User: How can a small helical binder grip a site made largely of loops, where oily side chains lie among acidic groups and exposed backbone? The target is DNA polymerase III subunit chi from Alteromonadaceae.

Target sequence: MPQVTFWQLSDGKDAGESRACDLIASAYAQRQKCVVYCANKSSAEAVDELLWQLPADRFVPHNLCGEGPGAGTPVEICWQENQLSRRNLIVNLSGEMLTSPRSYQTIYDFVPVADDAKQAARVRYKQYQQAGCQLQFKSADS

Starting minibinder, 66 residues: GEPEMTAKALKLAVEYIDENGLRETATDDELEFVLWVFAFIEGKAAGFTKKEGRRIFAEVLKQFRQ

Backbone model:
Amino acid sequence: MPQVTFWQLSDGKDAGESRACDLIASAYAQRQKCVVYCANKSSAEAVDELLWQLPADRFVPHNLCGEGPGAGTPVEICWQENQLSRRNLIVNLSGEMLTSPRSYQTIYDFVPVADDAKQAARVRYKQYQQAGCQLQFKSADS
Amino acid sequence: GEPEMTAKALKLAVEYIDENGLRETATDDELEFVLWVFAFIEGKAAGFTKKEGRRIFAEVLKQFRQ
């Protein structure tokens, strides 16, 4: 049964990408591989660059889809659902519902501050629930 | 520069590979991942961009294989 956590975002450009970067670094520190599903290539490139900017002693091996070593890295960043490799953890930055949410053990999704995006996240919450996922919500402070 | 960084990253990667017996135990894909990590960690520590890091990795891999 997948665990879905909705993470509350702060305002600002790239707030989702910045929050995702922190979550990705934390997951890597706990030896979890993940895939990152972004809304578009520009968003994926933002996550890629933010991970690159981490200090060298906090380096997180990562690659954009189509780049990296042949076997991939622990963190693969894509912008189309059909590009995603099989991992237990998905970071869903896309704003879209996943086609097969039950194929993951853990799903991170996000709640932006803008009212329309917040309402879209509420719709995804219900869709995950109807798909048999367990839901929780975390504020920006968690 | 990039040639000096390539040589450093390759040296460190080869030392790690040999110290851990990976030539005998690792797949080609696992060796490629190790080379990737050293190229990017060393490039990042030296202030290279991600694009420069990709070029360094390509050259490290080329030199490791031949």

Model: It has to cover the nonpolar surface while giving partners to any polar groups it shields from water. All structures and binding effects here are computed, not measured.

User: What does K50->M do in the binder's third helix?

Model: It is predicted to impair binding, so the start remains the current lead. A positive charge is removed, but neither design has a reliable pose whose contacts could explain the result.

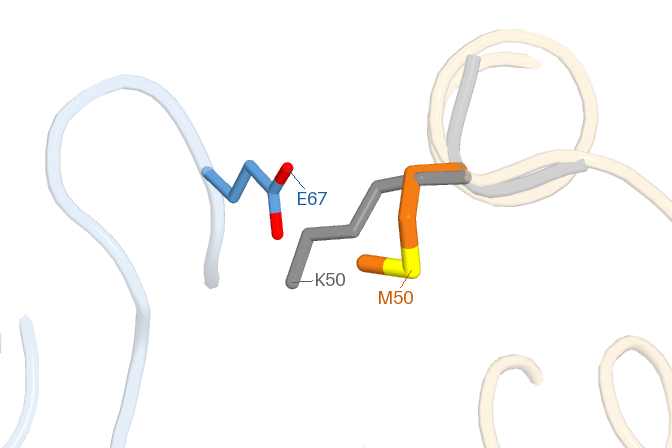
K50->M near target E67, with the old binder overlaid on the new pose, the old side chain gray, the new one orange and target residues blue. Only one of the repeated predictions is pictured each time, with dashes for its possible hydrogen bonds; only those that persist from model to model count as bonds in the text.

User: What about F33->Y and W36->S in helix 2, with F48->V in the following loop?

Model: This mutant scores about level with the start and is not kept. Its placement is also uncertain, so the tie says little about these aromatic residues.

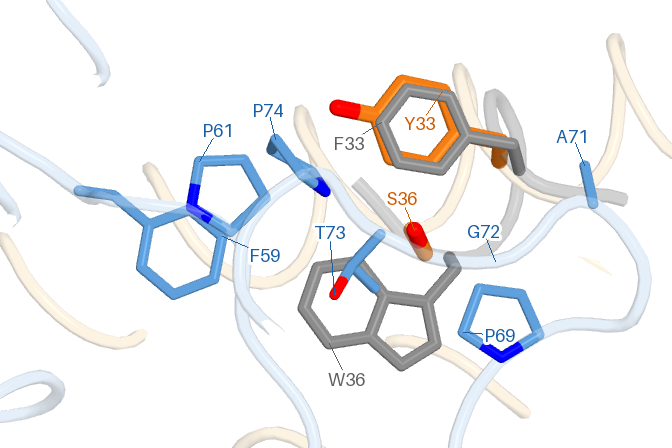
F33->Y and W36->S with target F59, P61, P69, T73 and P74.

User: And F40->M in helix 2?

Model: It is predicted to be helpful and becomes the current lead. The binder now takes a well-defined pose, with M40 against target W52 and F59. A flexible methionine may fit these rings better than a rigid phenylalanine does.

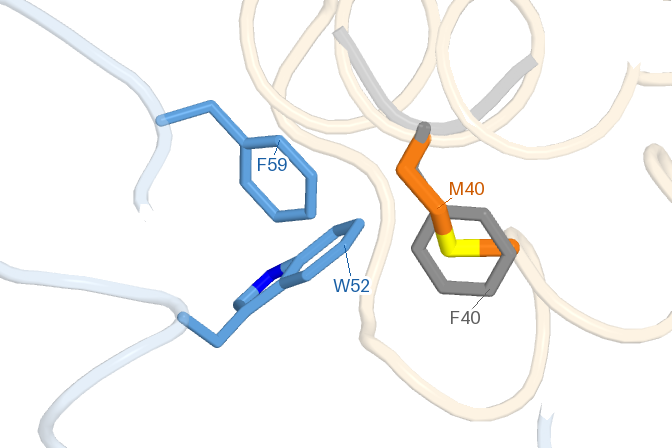
F40->M beside target W52 and F59.

User: How do E32->R, M40->F and K44->Y fare together?

Model: They score far below the current lead, and the pose becomes uncertain. In the lead, binder E32 touches target P69 and hydrogen-bonds to the G70 backbone, while binder K44 donates hydrogen bonds to the backbone of target W52, P55 and R58. Tyrosine probably cannot reproduce that network, but the mutant also undoes the helpful methionine, so no one substitution takes the blame.

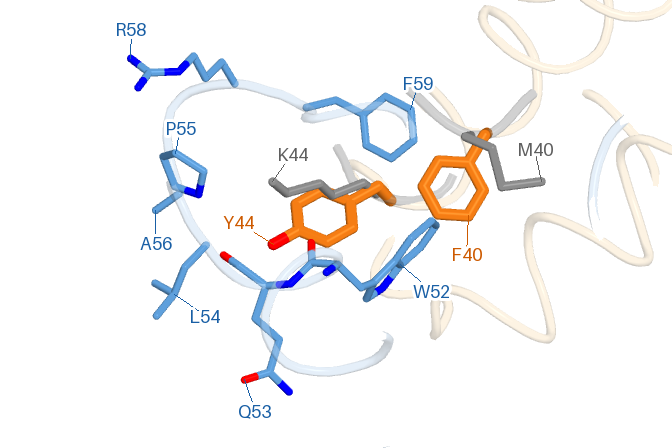
K44->Y and M40->F overlaid on the earlier pose, with target W52, P55, R58 and F59.

User: What happens with D29->W, early in helix 2?

Model: It is expected to hurt. D29 rests against target A71, and tryptophan reaches G70 as well, but binder W36 loses its contact with target G68. The added bulk may shift how the helix sits against this loop.

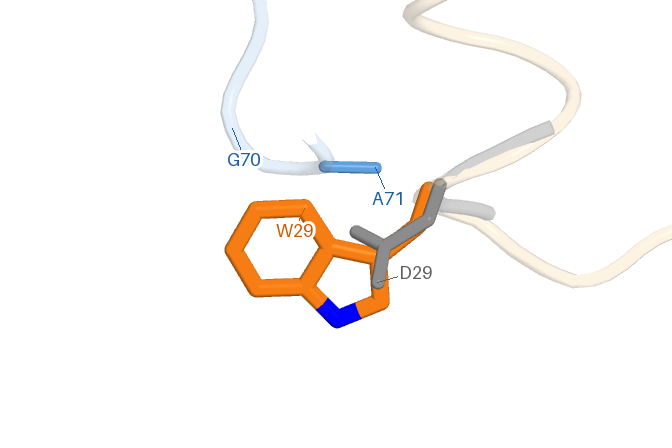
D29->W beside target G70 and A71.

User: And T49->L, in the loop before helix 3?

Model: It is predicted to be very harmful. T49 only grazes target W52, yet the mutant has no dependable placement. So slight a contact does not explain this; threonine might instead cap the start of helix 3, which leucine's side chain cannot do.

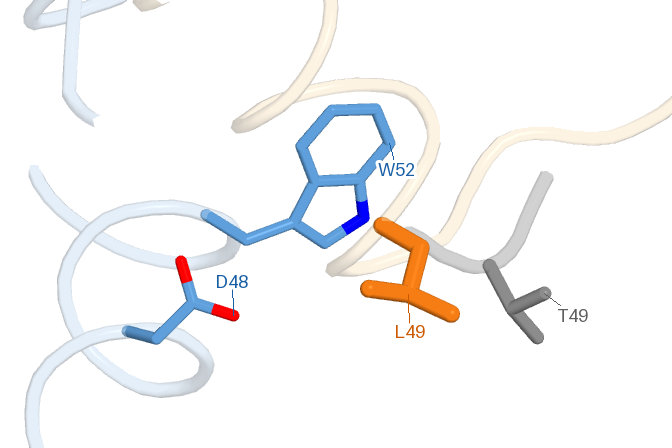
T49->L overlaid on the earlier pose, near target D48 and W52.

User: What about E32->Q, W36->F and M40->I?

Model: The mutant scores below the current lead, and its pose is unresolved. Binder W36 normally spreads across target F59, P61, H62, G68, P69 and T73. A smaller ring may cover that surface poorly, although the lost charge at 32 or the branching at 40 could also matter.

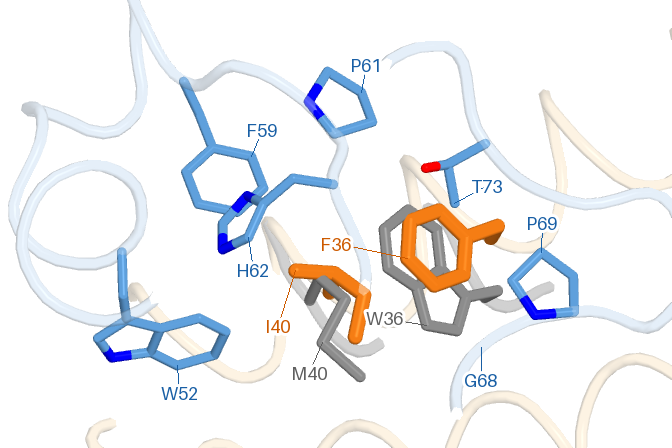
W36->F and M40->I with target W52, F59, P61, P69 and T73.

User: What does F33->L do alone?

Model: It is predicted to impair binding. F33 lies against target T73 and P74, and with leucine the binder no longer settles clearly. A broad, flat ring seems to suit this stretch of loop better than a branched chain.

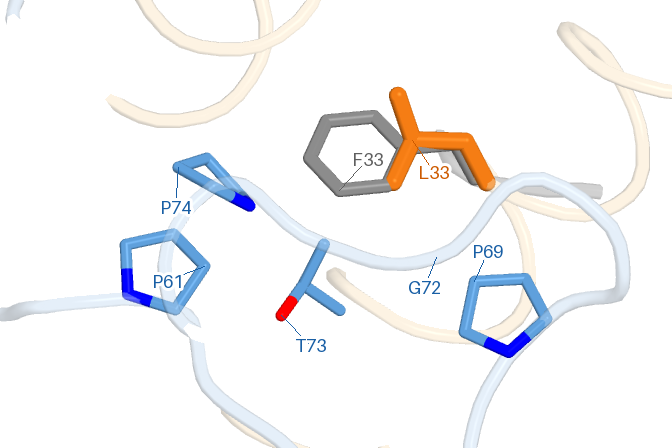
F33->L near target P61, P69, T73 and P74.

User: How about W36->H, K44->F and F48->M?

Model: Together they are expected to hurt, and no trustworthy pose emerges. Histidine offers less nonpolar surface than W36, and phenylalanine cannot make the side-chain hydrogen bonds of K44. Binder F48 only brushes target W52, but the three effects cannot be separated.

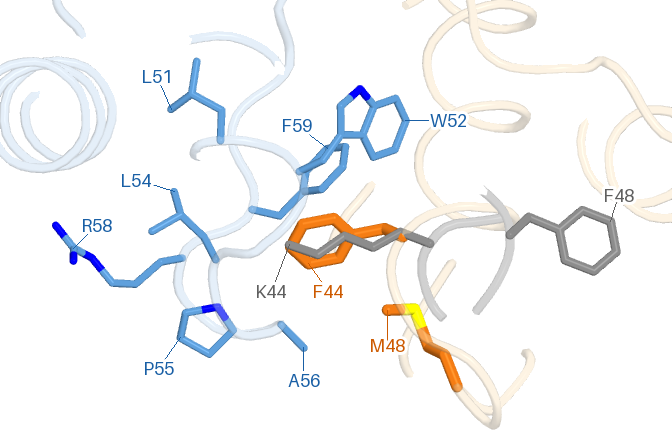
K44->F and F48->M with target W52, P55, R58 and F59.

User: And K44->G, K50->D and F57->L?

Model: This mutant scores far below the current lead, with no clear docking position. Glycine removes the side chain that bonds to the target backbone. In the lead, binder K50 forms a salt bridge with target D48, leans on W52 and hydrogen-bonds to H62, so aspartate there may be repelled by D48. Binder F57 barely reaches target P69, and its share is unknown.

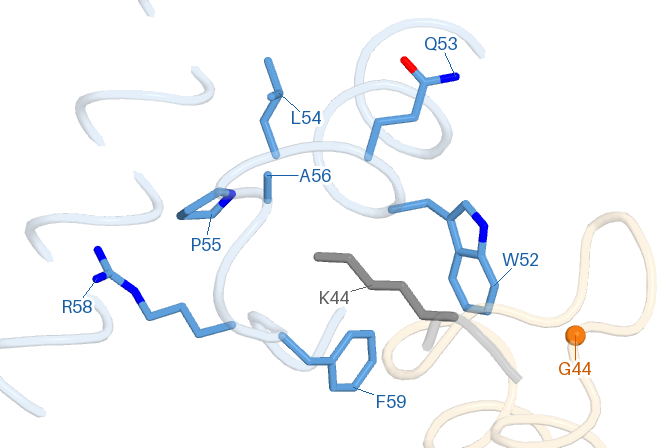
K44->G overlaid on the earlier pose, with target W52, P55 and R58.

User: What comes of M40->W, K50->V and R54->N?

Model: They are predicted to impair binding severely, leaving the pose undefined. Tryptophan may crowd target W52 and F59, while the other substitutions remove the charges that pair binder K50 with target D48 and binder R54 with target E67. Any of these could contribute.

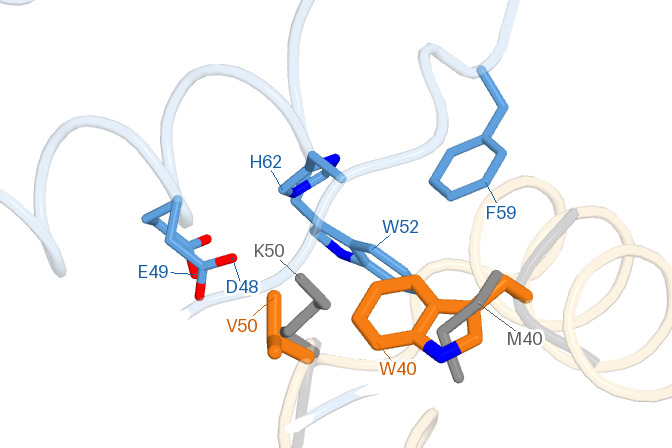
K50->V and M40->W overlaid on the earlier pose, with target D48, W52, F59 and H62.

User: What about I41->A in helix 2?

Model: It scores far above the current lead and replaces it, carrying M40 along. Alanine still touches target F59, and binder K44 now reaches that ring too, although packing is lost between binder W36 and target G68 and between binder R54 and target E67. The smaller side chain plausibly lets helix 2 seat better over F59.

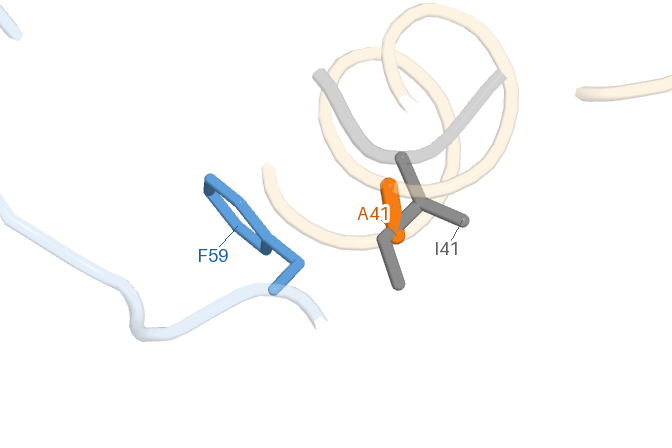
I41->A beside target F59.

User: And K50->V by itself?

Model: It is expected to hurt badly. Valine keeps contact with target W52 but loses the D48 salt bridge and the H62 hydrogen bond, and binder K44 slips off target F59. Binder R54 pairs with D48 instead, apparently without compensating. Since methionine also fared worse here, lysine's charge probably matters, and length alone seems insufficient.

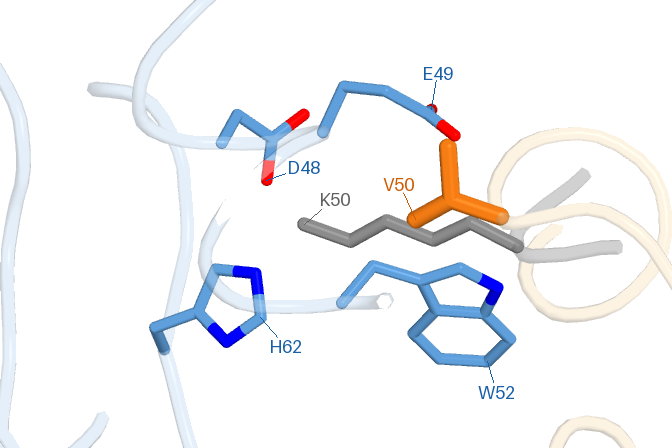
K50->V with target D48, E49, W52 and H62.

User: How do K44->R, R54->E and K62->E fare?

Model: They are predicted to improve binding, and all three enter the current lead. R44 keeps lysine's backbone hydrogen bonds and adds one to the backbone of target Q53. Binder position 54 gives up its salt bridge to target E67, position 62 has no lasting target contact before or after, and binder K50 loses its hydrogen bond to target H62. This mutant alone cannot show which substitution helps.

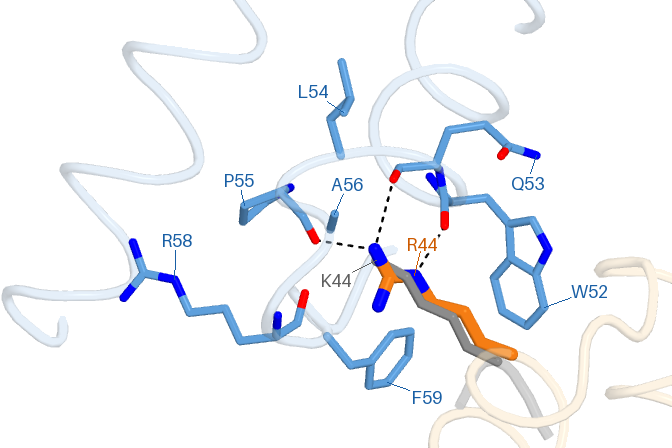
K44->R with target W52, Q53, P55, R58 and F59.

User: What does reversing just one of them, R44->K, do?

Model: It is predicted to be harmless, scoring about the same, and the current lead keeps R44. Lysine loses the bond to target Q53, retains those to W52, P55 and R58, and adds packing against R58. Either cation seems to serve, so the previous gain may come from E54, E62 or both, for reasons the contacts do not reveal.

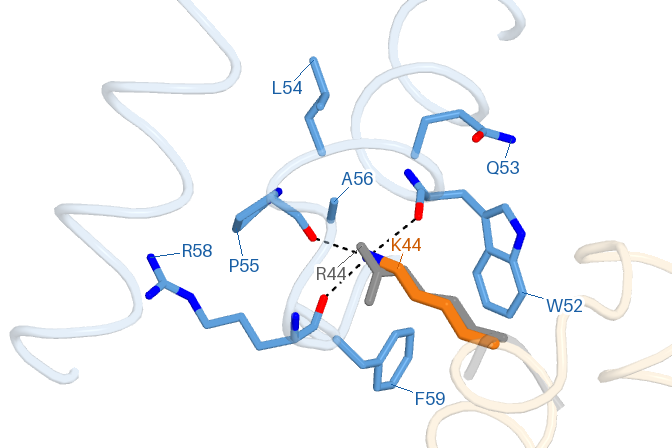
R44->K with target W52, Q53, P55, R58 and F59.

User: What about M40->S, A41->W and R44->N?

Model: The combination is predicted to be very harmful, and the binder cannot be placed reliably. All three original residues touch target F59. Serine offers little nonpolar surface, tryptophan may overfill the space at 41, and asparagine is probably too short for the backbone bonds, though none is tested alone.

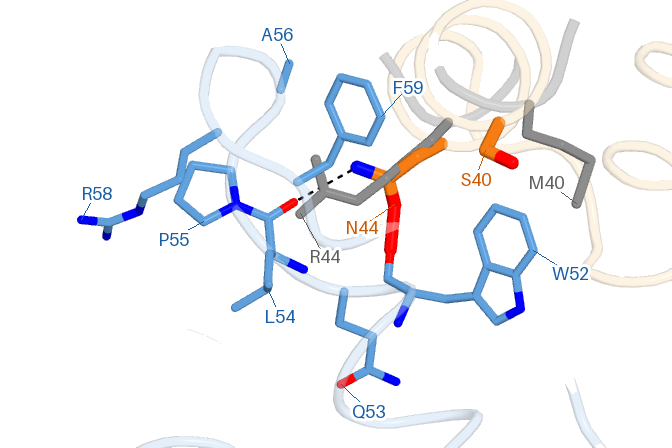
R44->N and M40->S with target W52, Q53, P55, R58 and F59.

User: And A41->S?

Model: It scores on a par with the current lead, which keeps alanine. Serine touches target F59 as alanine does, suggesting that small size counts for more here than hydrophobicity.

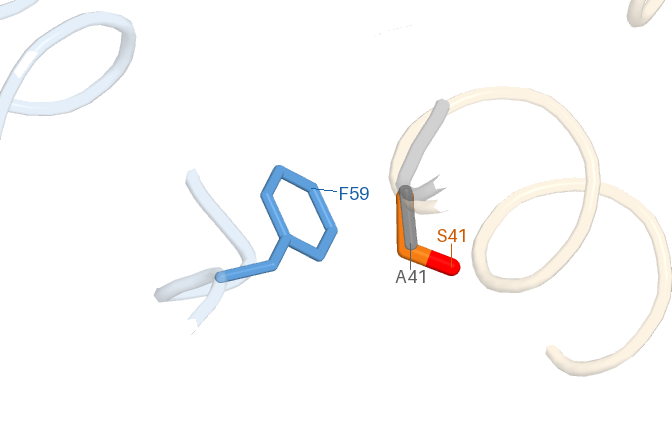
A41->S beside target F59.

User: Which design comes out best, and what does this target want from a binder?

Model: The best carries F40->M, I41->A, K44->R, R54->E and K62->E. It scores far above the start and has a confidently predicted interface.

Final sequence: GEPEMTAKALKLAVEYIDENGLRETATDDELEFVLWVFAMAEGRAAGFTKKEGERIFAEVLEQFRQ

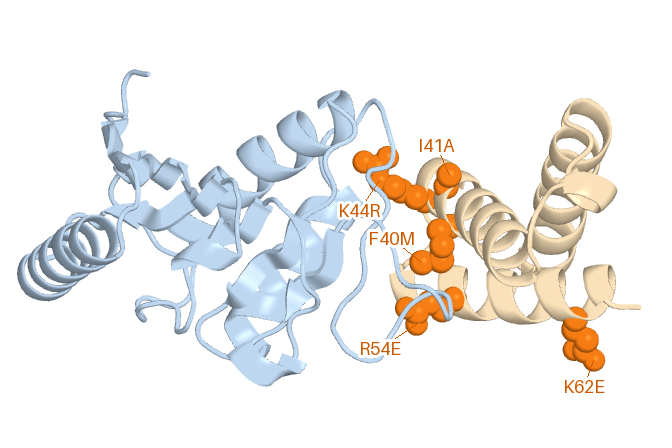
The whole final complex, with the target pale blue, the binder pale orange and side chains that differ from the start as orange spheres.

The predictions favor a helix laid across target W52, F59 and the neighboring loops. On the binder, that means an aromatic ring at 33 against target T73 and P74, flexible methionine at 40 against W52 and F59, and a small alanine or serine at 41. Binder W36 and V37 also cover F59, and binder E32 bonds to the target G70 backbone, though none of these is varied alone.

For the polar contacts, the predictions favor arginine or lysine at binder position 44, facing the target's backbone carbonyls, and lysine at 50, paired with target D48. They also favor keeping T49 in the binder loop, where the F48 backbone hydrogen-bonds to target W52. They argue against tryptophan at 29, leucine at 33 or 49, phenylalanine at 40, bulk at 41 and loss of the positive charge at 50.